Side-chain substitutions in a minibinder for a Haliotis cofilin-like protein

The starting design is a 94-residue minibinder, modelled with several of its strands lying against a helical stretch of the target, a cofilin-like protein from Haliotis.

Target: MASGITLDEEALDFIAKDTKGHVYKYVIFKINDKKTKICLDQIRLISDLGADCKTVEADKEEFKRLGEIVPKDNMRYIMYTYVDQTNNYQRSLIRWLGPDAKVNIRMVYASSENVIRNRLGGKLTKLMLEDEFQYPQDIFQAEDPQKKLSN

Starting binder: SLYVSKDKDGIIDIEINGELVVTKDGEDFIVYEKEDYDVVVDDNILVIFDSKGKSYGLYGNIVVVMDNFDLLIKEDINDFESAEELSEELNKYV

Predicted structure:
Amino acid sequence: MASGITLDEEALDFIAKDTKGHVYKYVIFKINDKKTKICLDQIRLISDLGADCKTVEADKEEFKRLGEIVPKDNMRYIMYTYVDQTNNYQRSLIRWLGPDAKVNIRMVYASSENVIRNRLGGKLTKLMLEDEFQYPQDIFQAEDPQKKLSN
Amino acid sequence: SLYVSKDKDGIIDIEINGELVVTKDGEDFIVYEKEDYDVVVDDNILVIFDSKGKSYGLYGNIVVVMDNFDLLIKEDINDFESAEELSEELNKYV
């Protein structure tokens, strides 16, 4: 078996709640110091944002605020609900790599990504952000992703 | 035993107990499927898990030996004059 790291029960509960409706603006997960579990770090509720939060401009401001709390010396998995070019919520999984994250930290997160991804399902915008927590304009505002599939 | 080599073309081979497990050629990883080892490749990071709780990582020219992801040794392949010297050092922790 790969890393042997599993999601703890609290993290599993939060993932389950988000699949029933876009409740969280973000959910931040971390691997614990003992390297046995993916644990809940921090959350932010969409209901806490304010009335006109479903715009790209408001989304960029929340993304910037999220960037102020990610660690420079570690990694994180982040479920982030972004606003697409048609003002619809979309789910993403962001893997954050801080510029000072040590090599063994990079390896434990790389080895464990499938554990959290498999629980989130396949309709999920996946991306990695490293060094700077910059808004990924080309990914979040991409044209119809089904254009390639012609379904 | 762990044996890590880099040839004149920059190709890195990782052998464990006399068996070739991974070759890195530029950005490409060739994984030779073995029953005793699980291999994860994600972007430019490779990790090989053995059955005894050890793991061996490669990131660029950096080779590591870990126990449950706690770092036991980290070496830069380029700091060694030969694969034999590198592998001798790494095997102190294998």

Binder residues Ile45, Val47, Val64, Met66 and Phe69 surround the target's Met107. Nearby, binder Val40 and Phe49 meet target Ser111, and binder Tyr59 hydrogen-bonds to target Arg106. Binder Asp42 and Asp70 form salt bridges with target Arg95 and Lys35, respectively.

All structures and binding effects here come from computer prediction, not from laboratory experiments. Each variant alters the baseline, the best design so far, and every substitution is in the binder.

1. Q: Do p.Val40Met and p.Phe49Leu together damage the interface?

A: Yes, predicted binding suffers. Met40 touches target Ser111 as valine does, but Leu49 only grazes the target's N-terminus, whereas phenylalanine rests against Ala2, Ser3 and Ser111. Lost packing may matter, though the two substitutions cannot be judged separately. The starting design remains the baseline.

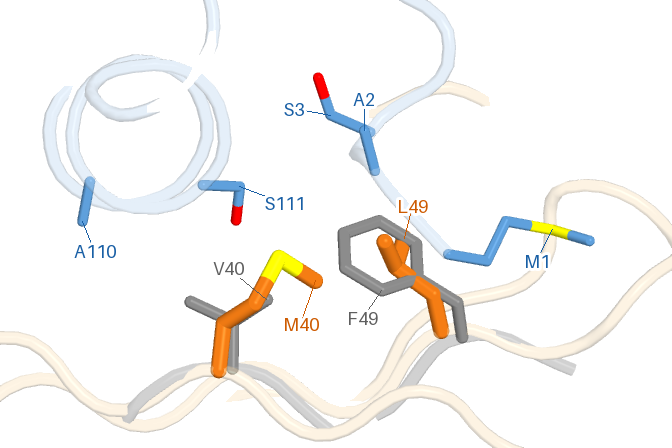
Substitutions p.Val40Met and p.Phe49Leu near target Met1, Ala2, Ser3 and Ser111, with old side chains gray, new ones orange and target residues blue. Dashes in these pictures mark polar contacts in a single prediction; the text goes by what most predictions agree on, which may be fewer bonds.

2. Q: Is binding worse or better with p.Asp42Asn?

A: Better, by prediction. This strand position gives up its salt bridge to target Arg95 but hydrogen-bonds to Glu113 and the backbone of Ala110, while binder Asp43 takes over the bridge. A neutral amide that can donate hydrogen bonds plausibly suits the acidic Glu113 better than another acid does. Asn42 joins the baseline.

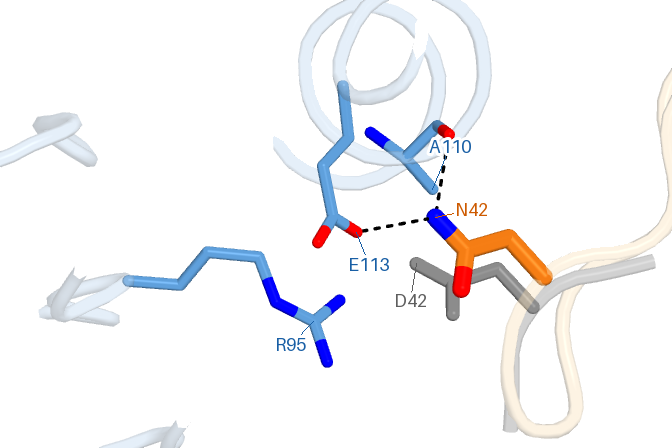
Substitution p.Asp42Asn beside target Arg95, Ala110 and Glu113.

3. Q: Is the p.Val47Glu variant expected to keep, gain or lose binding?

A: It is expected to lose a great deal. Val47 lies against target Met107, and with glutamate the model finds no reliable arrangement of the complex. Burying a charge in this greasy patch is probably too costly. Valine stays.

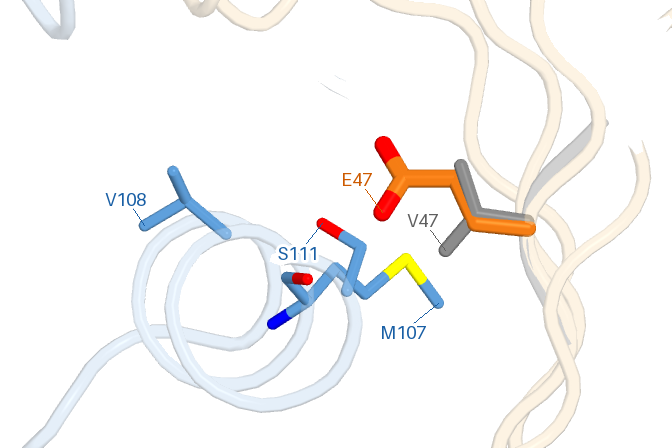
Substitution p.Val47Glu, laid onto the earlier design's pose, near target Met107, Val108 and Ser111.

4. Q: If built, would p.Val40His beat the baseline?

A: Probably not; it is predicted to fall short. Both side chains touch target Ser111, so the contacts do not explain the loss. Valine is compact and favors strands, which may be why neither variant with a larger residue here does as well. It is retained.

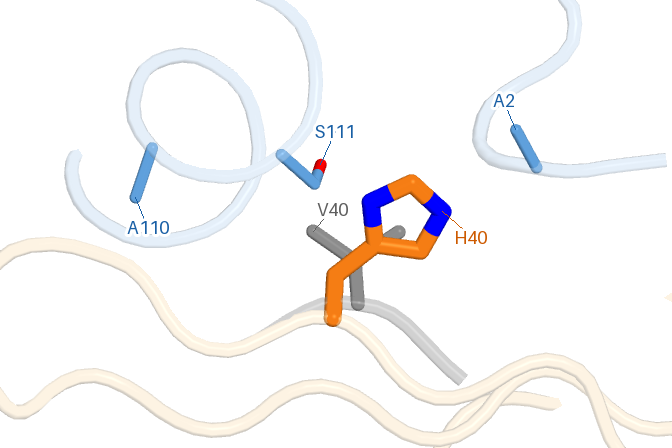
Substitution p.Val40His near target Ala2, Ala110 and Ser111.

5. Q: Does p.Tyr59Glu harm the interface?

A: No, it is predicted to benefit binding. In the current baseline, the tyrosine only brushes target Arg106 and Met107. Glutamate forms a salt bridge with Arg106, so the gain could come from pairing charges, from shedding a poorly seated ring, or both. Glu59 is carried forward.

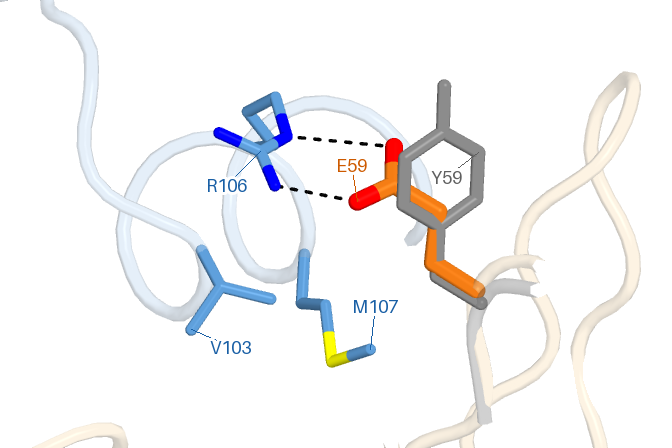
Substitution p.Tyr59Glu near target Val103, Arg106 and Met107.

6. Q: Does p.Glu59Ser make binding worse or better?

A: Neither; predicted binding is about the same. Serine loses the bridge to target Arg106 and scarcely reaches Met107, while binder Asp43 sits close to the like-charged target Glu113. The bridge thus seems dispensable, and removing the tyrosine may account for much of the previous gain. The baseline keeps Glu59.

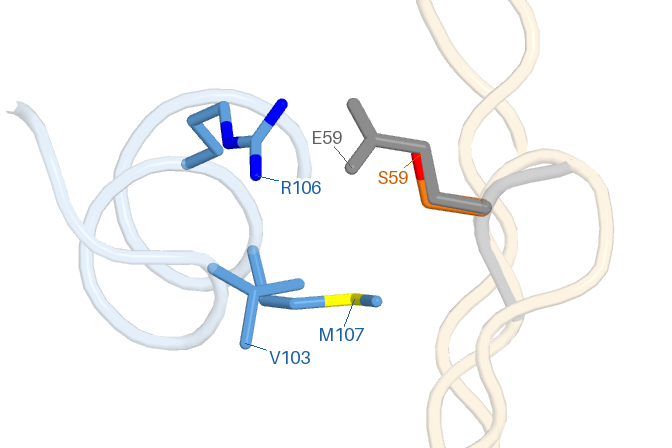
Substitution p.Glu59Ser near target Val103, Arg106 and Met107.

7. Q: Should we expect p.Met66Glu to keep, gain or lose binding?

A: The prediction is a large loss. Met66 reaches from its strand to target Asn104 and Met107, and with glutamate there is no trustworthy docked structure. As at position 47, a carboxylate likely cannot replace nonpolar contact with Met107. Methionine stays.

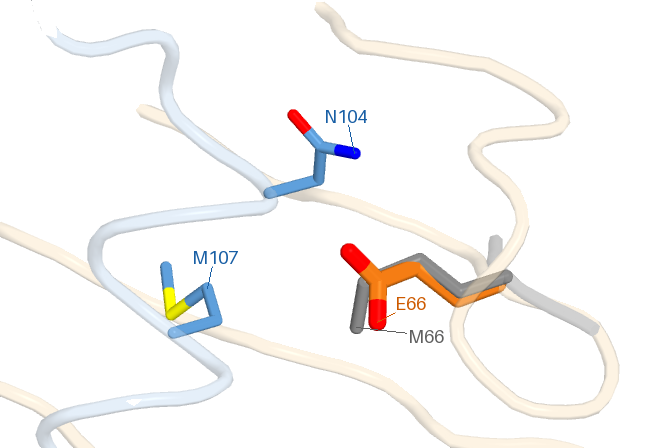
Substitution p.Met66Glu beside target Asn104 and Met107.

8. Q: Would a binder carrying p.Asn68Val outdo the baseline?

A: Probably not; it falls far short in the prediction. In this baseline, the loop residue Asn68 hydrogen-bonds to the backbone of target Lys34, whereas valine makes no consistent target contact. Asparagine also adopts turn conformations that branched valine resists, so loop shape may suffer too. Asn68 is kept.

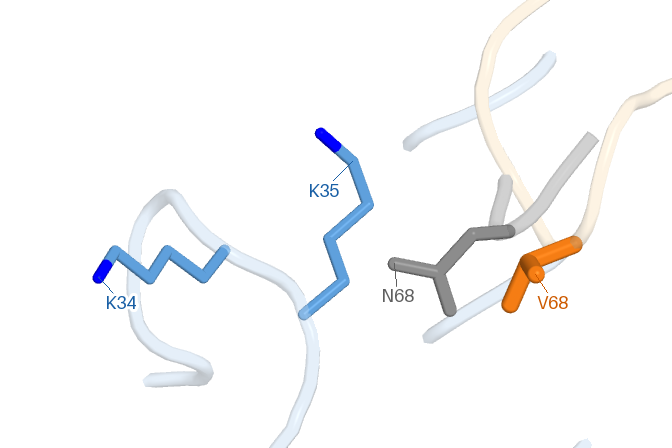
Substitution p.Asn68Val near target Lys34 and Lys35.

9. Q: Do p.Asp43Tyr and p.Ile62Thr together damage the interface?

A: No, predicted binding improves. Loop position 43 trades its salt bridge with target Arg95 for broad contact with Met75, Arg95, Ala110, Glu113 and Met128, including a hydrogen bond to Glu113. An aromatic ring with a hydroxyl is a plausible match for this mix of nonpolar and charged groups. Strand position 62 has no stable target contact before or after, but neither substitution is tested alone, so the credit stays with the pair. Both enter the baseline.

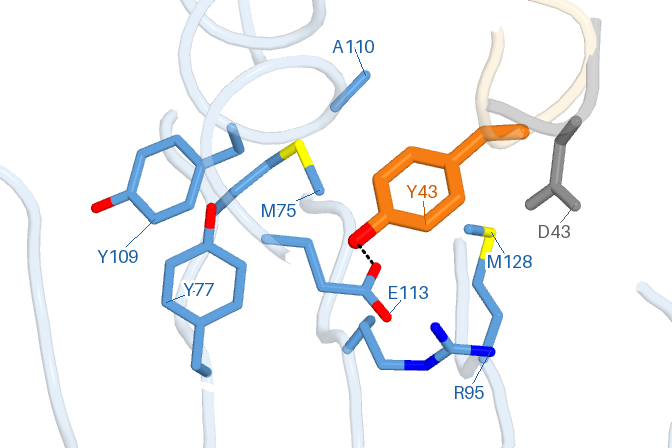
Substitution p.Asp43Tyr among target Met75, Arg95, Ala110, Glu113 and Met128.

10. Q: Is binding better or worse with p.Phe49Met?

A: Neither, as modelled. Methionine preserves the contacts with target Ala2, Ser3 and Ser111. Elsewhere, binder Phe69 reaches Ser111 and binder Asp70 bridges to Lys35. Position 49 apparently needs no ring, and reach may matter more, since the shorter leucine loses most of this contact in the first variant. Phe49 remains.

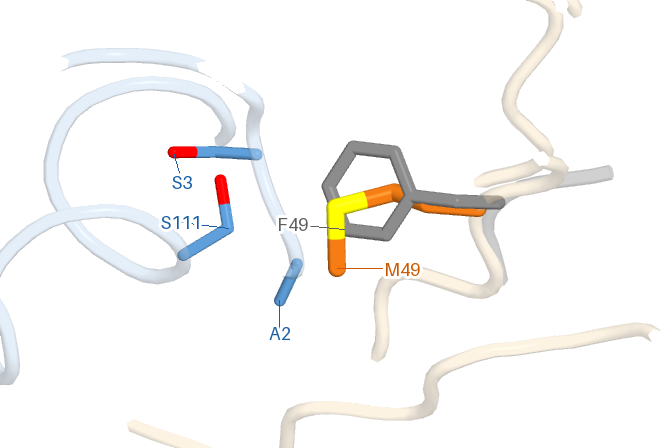
Substitution p.Phe49Met beside target Ala2, Ser3 and Ser111.

11. Q: Is p.Leu71Tyr expected to keep, gain or lose binding?

A: It is expected to keep it. Leucine lies against target Val103 and Asn104, while tyrosine hydrogen-bonds to both backbones and still leans on Asn104. Binder Asp70 gains a bridge to Lys35, but binder Val64 loses touch with Val103. The gains and losses may cancel, and Leu71 stays.

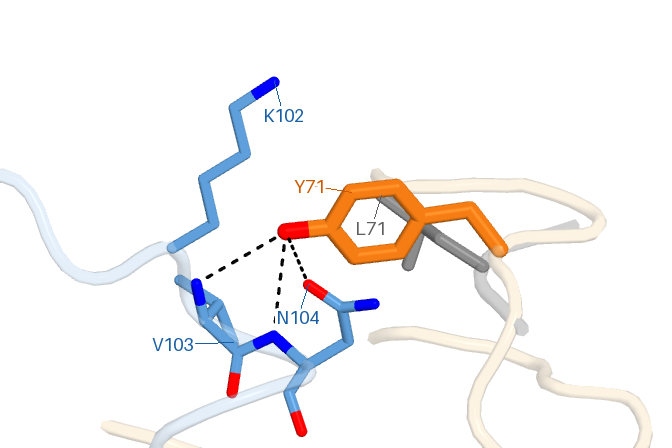
Substitution p.Leu71Tyr near target Lys102, Val103 and Asn104.

12. Q: If made, would p.Glu59Asp surpass the baseline?

A: Probably not; they are predicted to be even. The shorter acid still forms the salt bridge with target Arg106. Together with the serine result, this suggests a position that accepts various modestly sized polar residues. Glu59 is retained.

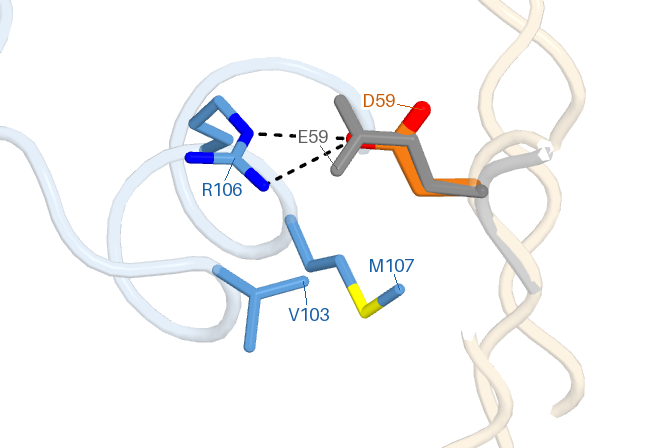
Substitution p.Glu59Asp near target Val103, Arg106 and Met107.

13. Q: Does p.Asp70Ser weaken the interface?

A: No, predicted binding holds. In this baseline, Asp70 only skims target Lys35 and Asn104, and serine makes no lasting contact. Binder Asn42 meanwhile switches a hydrogen bond from target Glu113 to Asn114. The Lys35 salt bridge, which comes and goes between variants, seems to contribute little. The baseline is unchanged.

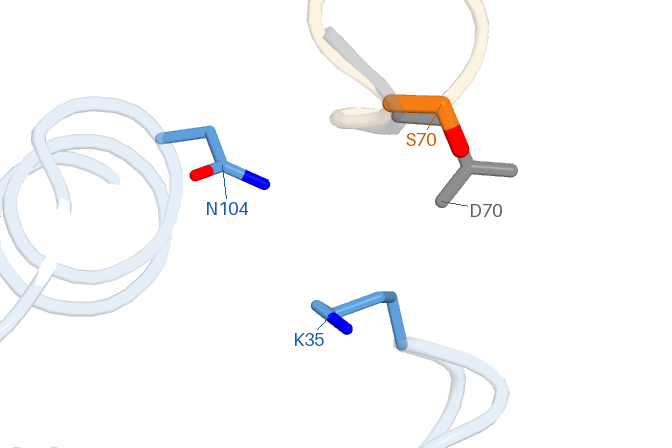
Substitution p.Asp70Ser near target Lys35 and Asn104.

14. Q: Is binding worse or better with p.Asn42Asp and p.Glu59Tyr together?

A: Far worse, by prediction. Asp42 regains target Arg95 but loses the hydrogen bonds to Ala110 and Glu113, and its charge sits close to that of Glu113. Tyr59 replaces the Arg106 salt bridge with packing and hydrogen-bonds to Arg106 and Glu130. Binder Tyr43 loses Met75 and Arg95, and binder Asp38 loses Ala2. New contacts from binder Asn44 and Lys74 evidently do not compensate. Repulsion and a displaced Tyr43 are plausible causes, though the blame cannot be divided between the substitutions. Neither is kept.

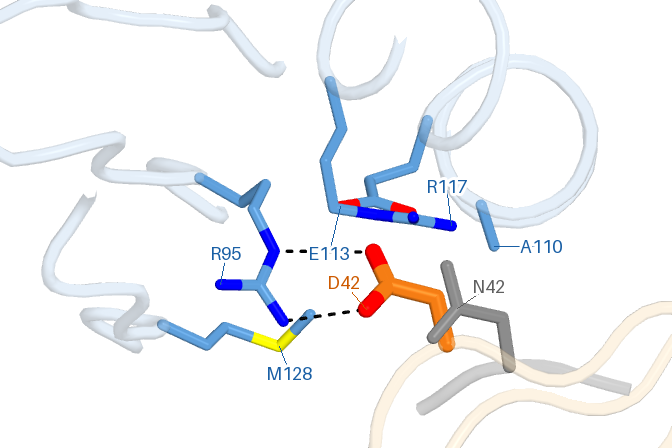
Substitution p.Asn42Asp near target Arg95, Ala110, Glu113 and Arg117.

15. Q: Is p.Leu71Met likely to keep, gain or lose binding?

A: It is predicted to keep it. Methionine covers target Val103 and Asn104 just as leucine does. Since tyrosine also serves, this strand position seems to accept sizeable, largely nonpolar side chains of different shapes. Leucine remains.

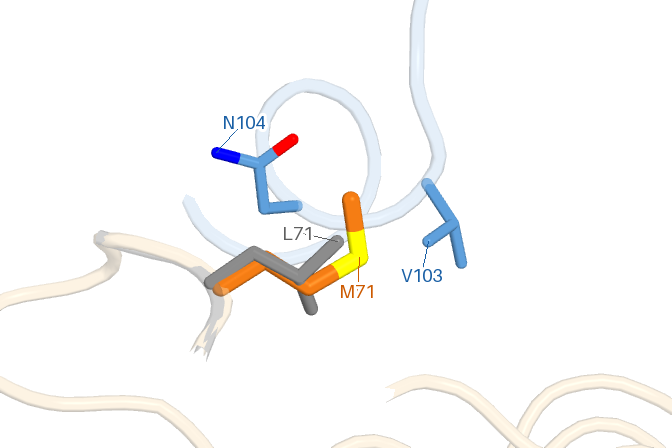
Substitution p.Leu71Met beside target Val103 and Asn104.

16. Q: Would p.Gly57Val, if built, beat the baseline?

A: Probably not; predicted binding is worse. Glycine hardly meets target Met107, and valine presses against it. Binder Phe49 also gains Met107 and binder Tyr43 gains Tyr109, but binder Ile45 and Val64 lose Met107, and binder Val47 loses Ser111. The added bulk seems to disturb an already well-filled patch. Gly57 stays.

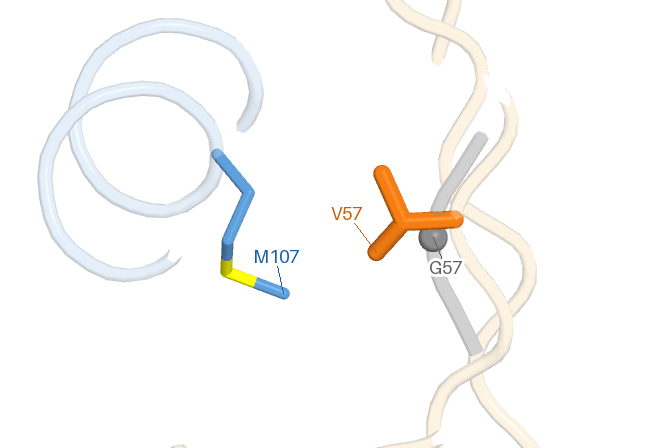
Substitution p.Gly57Val beside target Met107.

The best design overall is variant 9, carrying p.Asp42Asn, p.Asp43Tyr, p.Tyr59Glu and p.Ile62Thr. It is predicted to bind far better than the starting design, with a confidently modelled interface.

Final binder: SLYVSKDKDGIIDIEINGELVVTKDGEDFIVYEKEDYDVVVNYNILVIFDSKGKSYGLEGNTVVVMDNFDLLIKEDINDFESAEELSEELNKYV

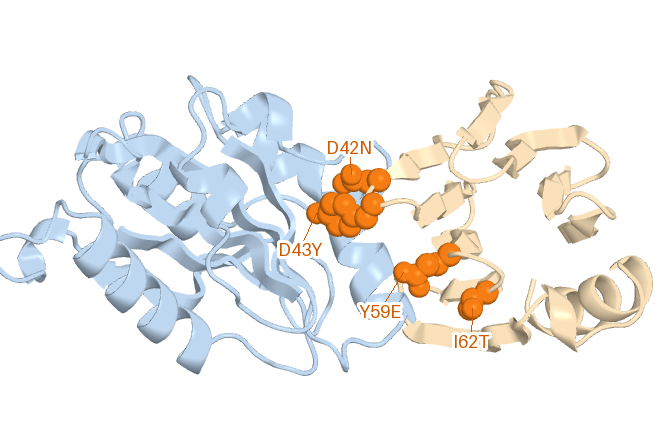
The whole final complex, with the target pale blue, the binder pale orange and the side chains that differ from the start as orange spheres.

What does this target want from a binder? The predictions favor a nonpolar cradle for target Met107, made of binder Ile45, Val47, Val64, Met66 and Phe69, with no acid at 47 or 66 and room left by Gly57. Toward target Ser111 and the N-terminus, they favor valine at binder position 40 and phenylalanine or methionine at 49. Near target Ala110 and Glu113, they favor neutral hydrogen-bond donors: Asn42 and the broadly packed Tyr43, the latter tested only alongside Thr62.

Facing target Arg106, binder position 59 does about equally well with glutamate, aspartate or serine, while tyrosine is disfavored. Position 68 prefers asparagine to valine, although its bond to Lys34 is not among the final design's modelled contacts. Positions 70 and 71 tolerate the changes tried. The main things to avoid, on these predictions, are charge or crowding around Met107, an acid beside Glu113, and reliance on salt bridges at the expense of a close fit.